Q: The target is an FMN-binding protein from Aerococcus: MLKNGTYEATAKGQMNDITLEVTVDNNKIEKINIIKEDETPGIGDIALERIPKAIIQKQSVEVDSVSGATVTSNAVISAVKEALTEAEK

The starting binder is a nanobody: EVQLLESGGGEVQPGGSLRLSCAASGFSVEVEFMSWYRQAPGKQREWVSHILSIGRTGYAESVKGRFTISRDNAKNTLYLQMSSLRAEDTAVYYCARDDEESPAPTFVWGQGTLVTVKP

Predicted complex (target, then binder):
Amino acid sequence: MLKNGTYEATAKGQMNDITLEVTVDNNKIEKINIIKEDETPGIGDIALERIPKAIIQKQSVEVDSVSGATVTSNAVISAVKEALTEAEK
Amino acid sequence: EVQLLESGGGEVQPGGSLRLSCAASGFSVEVEFMSWYRQAPGKQREWVSHILSIGRTGYAESVKGRFTISRDNAKNTLYLQMSSLRAEDTAVYYCARDDEESPAPTFVWGQGTLVTVKP
């Protein structure tokens, strides 16, 4: 069960850390907001858009990586997993 | 029908300013990953700036501090404010929208608007 709140987490990208916050309401992932963006200029940044949307749509971190942006995809997934682990406590 | 129409390009002196517009139809710019790219004669199209649906922005190192991406959701229009223009900024500038239905990153492109920075 997920406790309501906003949880911040950081994961390693290819070059720099990626930091995001996850908002949980009524046992659902309500919002995922990317806090730090200096990580990946260009096409890799598309994962910063697509992955949070996919996680919210599925209500699961078990989502596919974006082709050609696997490192960034996996970093976002890992940070959301960490935030959700905190929400379970 | 999804369409992107760039405008605002033109001739400018070094150090000058221009604002490019990208009028969108068939979708809302507010909820999309939107980008500006440019292509100089004889070169590959290169990324300039983007804005995520949540409003977060990114810039290529060559334009940081000089260019600002923004949008006007009421007019459904994306902007690129360019200042301190240099000769190397001469290019055709393209607006791009992420085609989220494709598994690989794929863009819908506008027709482009030419920016010429005269020596």

How does it sit on the target?

A: All structures and effects on binding here come from computation, not measurement. Residues are numbered sequentially along each chain, not by an antibody scheme.

The nanobody covers a target helix and its neighboring loops. Binder Phe33 in CDR1 lies against target Asp45, Ile46 and Glu49. In CDR2, His50 and Ser53 hydrogen-bond to target Asp45 and Glu49 respectively, Leu52 touches target Leu48, and Arg56 pairs with target Glu37. In CDR3, Asp98 and Glu100 form salt bridges with target Arg50 and Lys53, while Pro105 and Phe107 meet nonpolar residues. This design is the current lead, and all mutations are in the binder.

Q: Is this binder improved by p.Ala104Glu?

A: It appears not; predicted binding worsens. Ala104 in CDR3 only grazes target Arg50 and Ser67. A larger, charged side chain may fit poorly there, but the design has no reliable pose to show it.

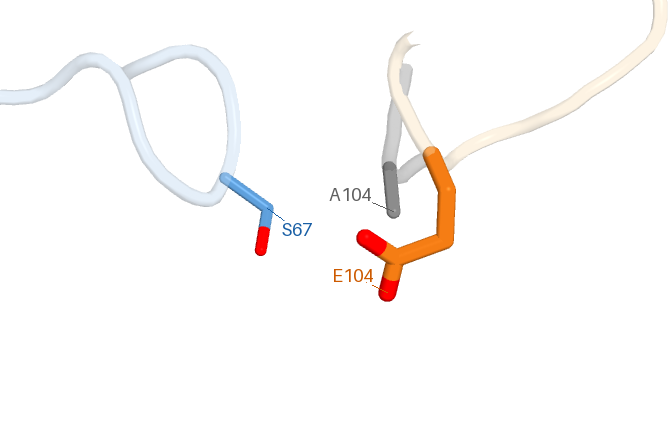
The p.Ala104Glu site near target Ser67, with the old side chain gray, the new one orange and the target blue. The close-ups each come from a single predicted structure, whose polar contacts are dashed; the text goes by what most predictions agree on, which may be fewer bonds.

Q: If p.Ser53His + p.Glu100Asp were the only difference from the current lead, would binding remain the same?

A: No, it is expected to decrease. Ser53 hydrogen-bonds to target Glu49 through both backbone and side chain, and Glu100 reaches target Lys53. Histidine might crowd the first site, or the shorter aspartate fall short at the second, but the new placement is uncertain.

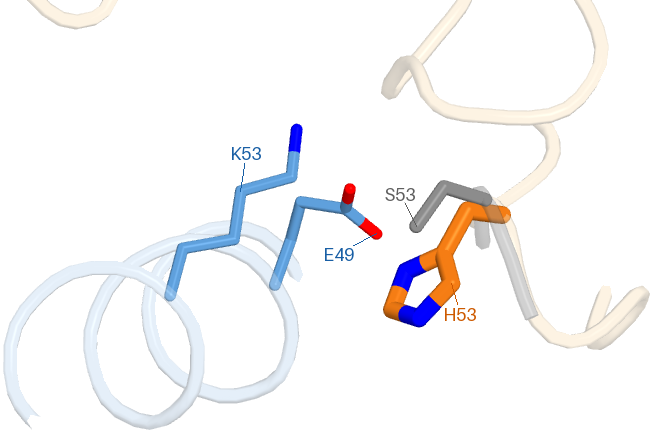
The p.Ser53His site with target Glu49 and Lys53.

Q: Is binding gained or reduced with p.Thr57Lys + p.Asp98Arg?

A: Greatly reduced, in the prediction. Thr57 in CDR2 has no steady target contact, whereas Asp98 touches target Ile46 and pairs with Arg50. Arginine would put positive charge opposite positive charge, a plausible cause, though the complex cannot be modelled confidently.

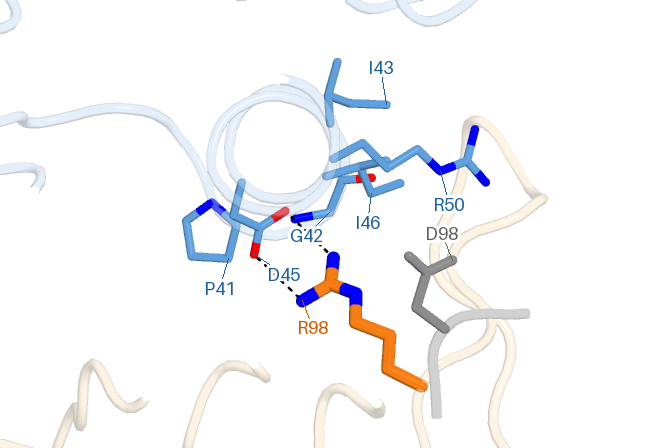
The p.Asp98Arg site with target residues including Ile43, Ile46 and Arg50.

Q: Is the p.Thr57Lys + p.Ala104Asn design an improvement over the current lead?

A: No, it is a predicted step backward. Neither original residue makes much contact with the target, and no dependable pose emerges, so the contacts leave this unexplained.

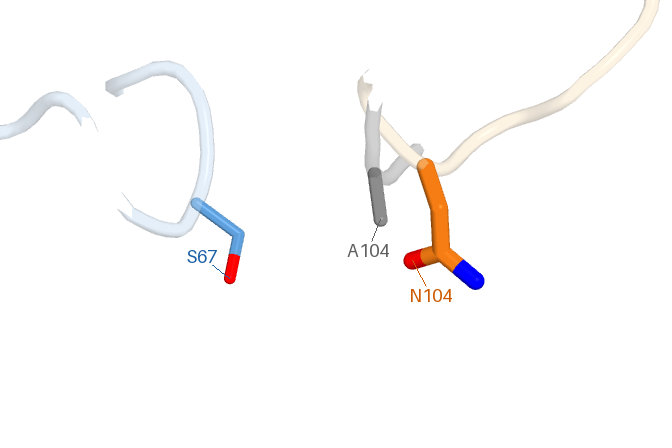
The p.Ala104Asn site beside target Ser67.

Q: Does p.Asp98Ile cost us anything in binding?

A: Yes, much of the computed binding is lost. Isoleucine could in principle rest against target Ile46, but it cannot replace the salt bridge to target Arg50. Although the pose is unresolved, both replacements of Asp98 are consistent with a need for its negative charge.

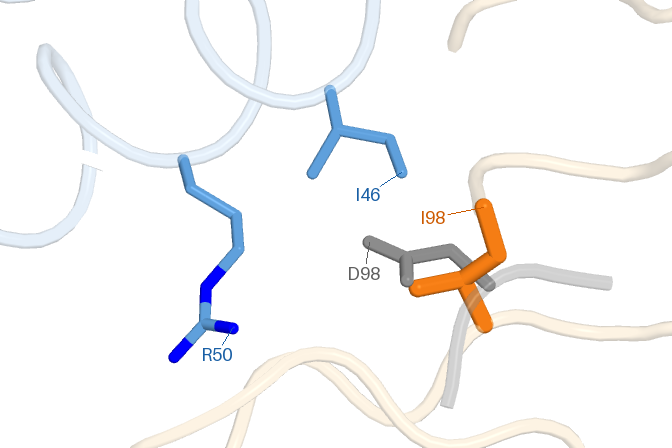
The p.Asp98Ile site with target Ile46 and Arg50.

Q: Is the binder improved by p.Thr57Lys alone?

A: It appears not; modelled binding worsens. Thr57 has no steady contact to lose and the lysine design cannot be placed reliably, so the reason is unclear. This mutation could account for the loss when it accompanies p.Ala104Asn, leaving the asparagine's own effect unknown.

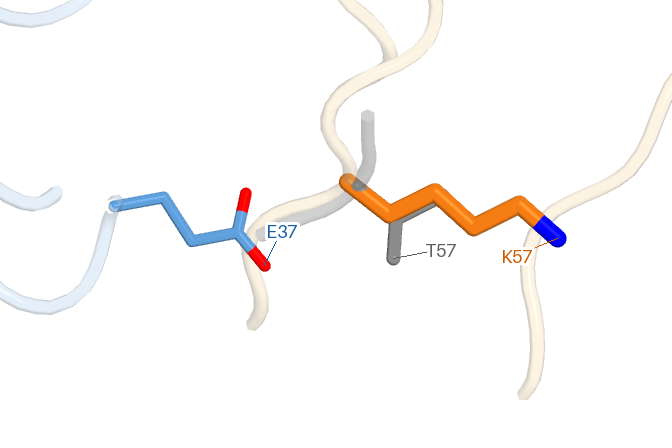
The p.Thr57Lys design laid onto the earlier pose, near target Glu37.

Q: If p.Leu52Tyr were the only difference, would binding remain the same?

A: No, it is predicted to increase greatly. Leu52 touches only target Leu48, while tyrosine lies across Asp45, Leu48 and Glu49. Its broad ring probably covers this face of the helix better. Elsewhere, binder Ile54 gains contact with target Lys31, and binder Phe107 with target Gly42 and Ile46. This becomes the current lead, carrying Tyr52 forward.

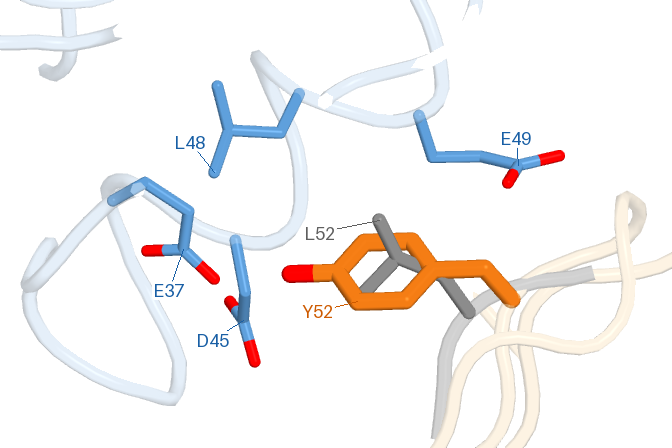
The p.Leu52Tyr site with target Glu37, Asp45, Leu48 and Glu49.

Q: Is binding gained or reduced with p.Asp99Glu + p.Phe107Trp?

A: Neither; the prediction is about unchanged. Binder residue 99 bonds to target Arg50 through its backbone, which glutamate preserves. Trp107 still meets target Ile46 but not Gly42, and binder Asp98 loses its contact with Ile46. These conservative CDR3 changes seem tolerated together, but are not kept.

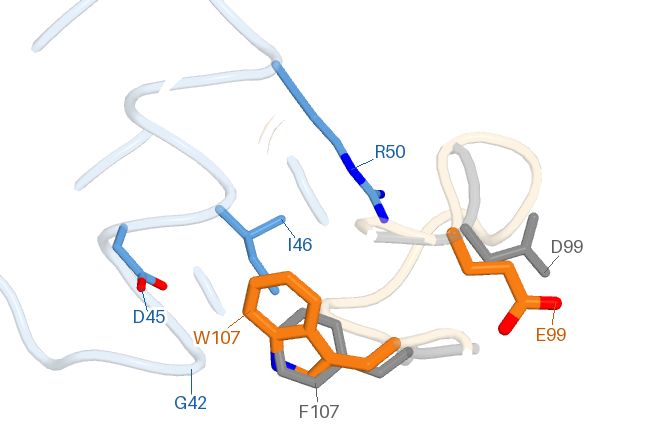
The p.Asp99Glu + p.Phe107Trp sites with target Gly42, Asp45, Ile46 and Arg50.

Q: Is the p.Glu32Tyr design an improvement over the current lead?

A: No, it is a step backward in predicted binding. Glu32 in CDR1 has no steady target partner, and tyrosine only brushes target Glu49 and Lys53. Meanwhile, binder Ile54 and Phe107 lose their contacts with target Lys31 and Gly42, suggesting that the ring disturbs the fit while adding little.

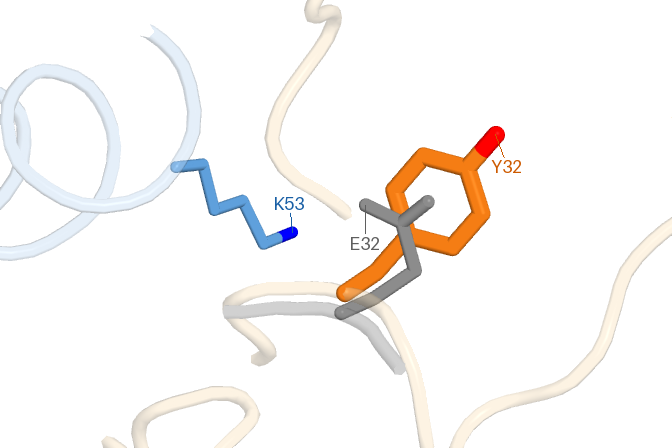
The p.Glu32Tyr site near target Lys53.

Q: Does p.Tyr52Ala + p.Ser53Thr cost us anything?

A: Yes, the expected loss of binding is large. Alanine removes the ring lying on the target helix, while threonine adds a methyl group beside the hydrogen bonds to target Glu49. The missing ring is a likely suspect, but the changes come together and yield no trustworthy pose.

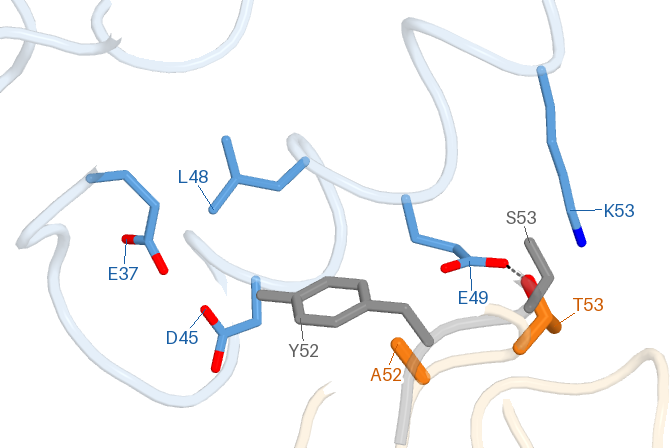
The p.Tyr52Ala + p.Ser53Thr sites with target residues including Asp45, Leu48 and Glu49.

Q: Is the binder improved by p.Glu32Arg + p.Phe107Thr?

A: It appears not; computed binding worsens sharply. Small, polar threonine probably cannot cover target Gly42 and Ile46 as Phe107 does, and arginine reverses a charge in CDR1. With the binding geometry uncertain, either could contribute.

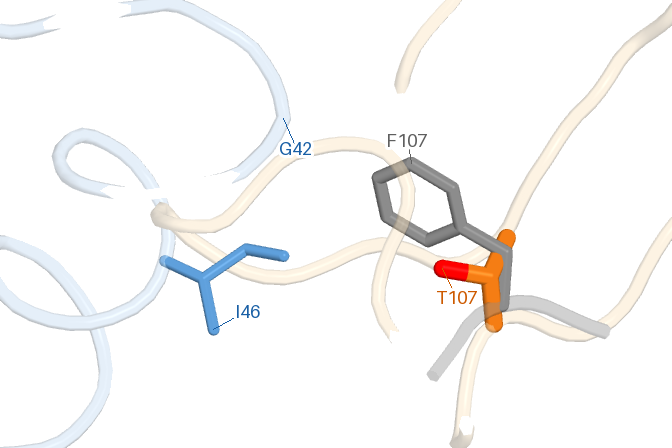
The p.Phe107Thr site laid onto the earlier pose, with target Gly42 and Ile46.

Q: If p.Tyr52Gln + p.Thr106Ile were the only difference, would binding remain the same?

A: No, it is predicted to fall steeply. Gln52 hydrogen-bonds to target Glu49 and the Leu48 backbone, but gives up the ring's packing. Binder residue 106 hardly reaches target Arg50 either way. Binder Ile54 and Phe107 lose target Lys31 and Gly42, although framework Trp47 picks up Gly42. The new hydrogen bonds seem a poor trade for an aromatic surface, though the mutations are not separated.

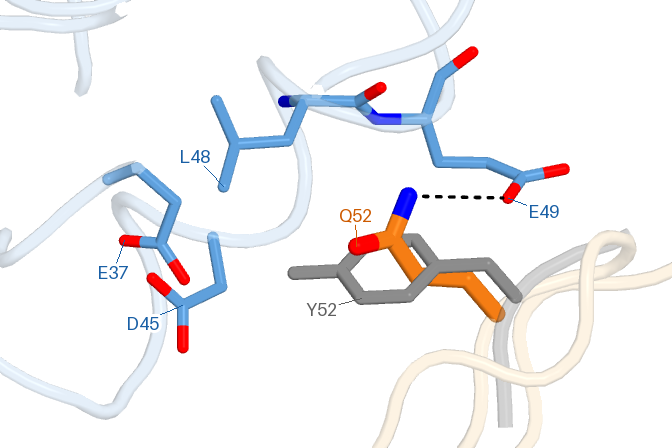
The p.Tyr52Gln site with target Glu37, Asp45, Leu48 and Glu49.

Q: Is binding gained or reduced with p.Phe33Leu + p.Gly58Lys?

A: Gained, by a large predicted margin. Gly58 in CDR2 has no steady contact, but lysine forms salt bridges with target Glu37 and Asp45 and hydrogen-bonds to the Glu39 backbone. Leu33 keeps target Ile46 and Glu49 while releasing Asp45. Binder His50 and Tyr52 also stop packing against Asp45, though Tyr52 gains a hydrogen bond to its backbone, and binder Asp98 loses contact with target Ile46.

A positive charge in this acidic patch is an attractive explanation, but the smaller leucine may help too. Both mutations join Tyr52 in the current lead.

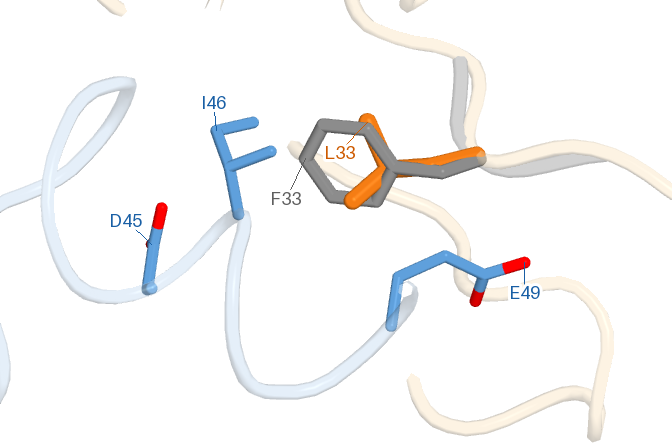
The p.Phe33Leu site with target Asp45, Ile46 and Glu49.

Q: Is the p.Ile54Thr + p.Ala104Glu design an improvement over the current lead?

A: No, modelled binding takes a step backward. Ile54 now rests on target Lys31 and Asn33 in a strand, whereas threonine only skims Ile32 and Asn33. Glu104 retains the alanine's present contacts, a backbone hydrogen bond to target Arg50 and packing against Ser67. Other contacts shift both ways. Lost strand packing may matter, but p.Ala104Glu is also unfavorable alone in the starting design.

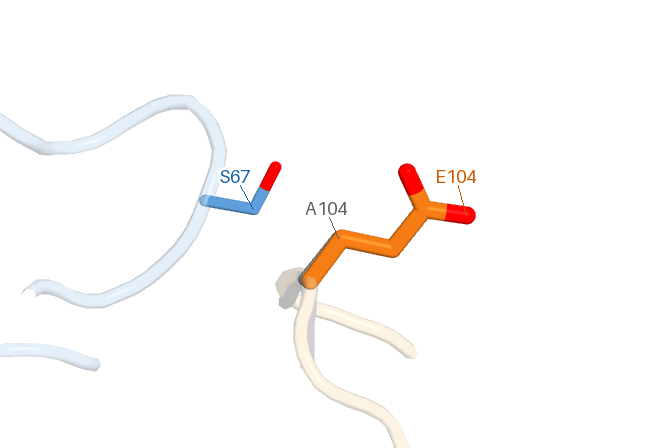
The p.Ala104Glu site beside target Ser67.

Q: Does p.Ser53Thr + p.Ile54Thr cost us anything?

A: Yes, predicted binding drops. Thr53 keeps the hydrogen bonding to target Glu49 and adds packing there, while Thr54 again scarcely reaches the target strand. That shared loss points toward position 54, although no design isolates it.

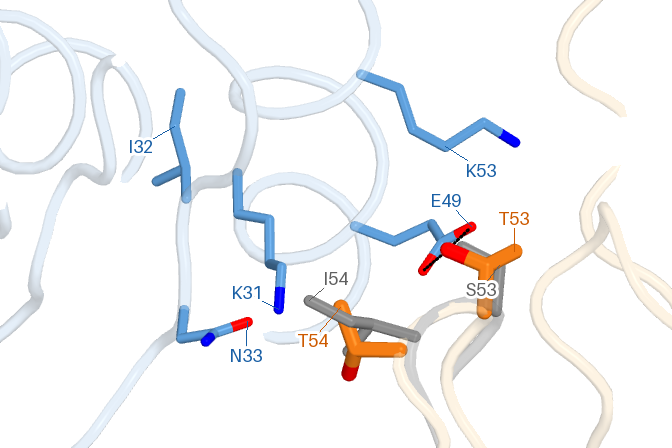
The p.Ser53Thr + p.Ile54Thr sites with target residues including Lys31, Asn33 and Glu49.

Q: Is the binder improved by p.Tyr52Phe + p.Arg56Lys?

A: It appears not; computed binding is far worse. Phenylalanine lacks the hydroxyl, so it touches target Asp45 and Glu49 without tyrosine's hydrogen bonds to Asp45, and it loses Leu48. Lys56 bonds to the backbone of target Ile34, but gives up arginine's salt bridge to Glu37 and its packing against both residues. Binder Pro105 also loses target Ile43, and packing gained elsewhere apparently does not compensate. Either mutation could be responsible.

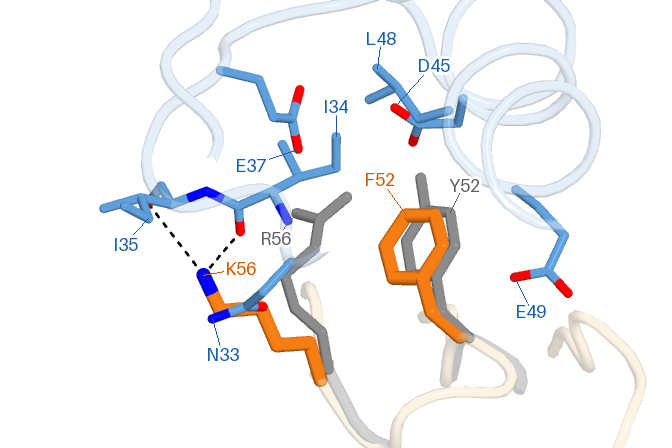
The p.Tyr52Phe + p.Arg56Lys sites with target residues including Ile34, Glu37, Asp45 and Glu49.

Q: Which design ranks best overall?

A: The one carrying p.Phe33Leu + p.Leu52Tyr + p.Gly58Lys. It is predicted to bind far better than the start, with a confidently modelled interface. Its sequence is: EVQLLESGGGEVQPGGSLRLSCAASGFSVEVELMSWYRQAPGKQREWVSHIYSIGRTKYAESVKGRFTISRDNAKNTLYLQMSSLRAEDTAVYYCARDDEESPAPTFVWGQGTLVTVKP

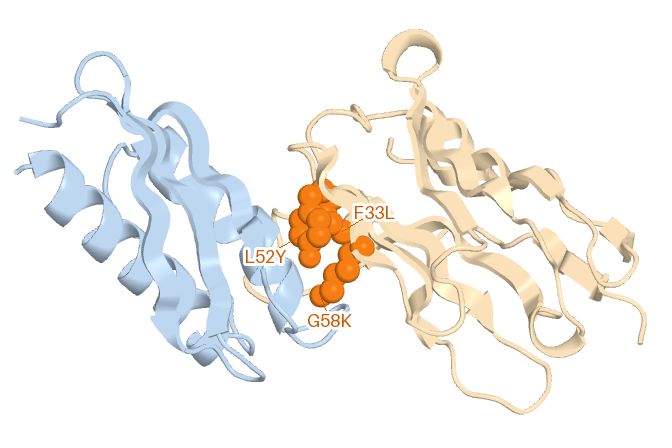
The whole complex, with the target pale blue, the binder pale orange and the side chains that differ from the start as orange spheres.

Q: What does this target want from a binder?

A: The predictions favor a close fit over the target helix, with matching charges on either side. At the center, they favor tyrosine at binder position 52, offering a ring to target Leu48 and Glu49 and a hydroxyl to Asp45, flanked by hydrogen bonds from binder His50 and Ser53. The target's acidic patch around Glu37 and Asp45 appears to suit binder Arg56 and Lys58, the latter assessed only alongside Leu33. Target Arg50 and Lys53 are met by acidic binder Asp98 and Glu100. Nonpolar side chains complete the fit: binder Ile54 on the target strand, and Leu33, Pro105 and an aromatic residue at 107 around target Ile46.

The predictions argue against removing the charge at binder position 98 and, on the evidence of paired mutations, against replacing Tyr52 or Arg56 or putting threonine at 54 or 107. Positions with little contact also call for care, since binder Tyr32, Lys57 and Glu104 each lower predicted binding.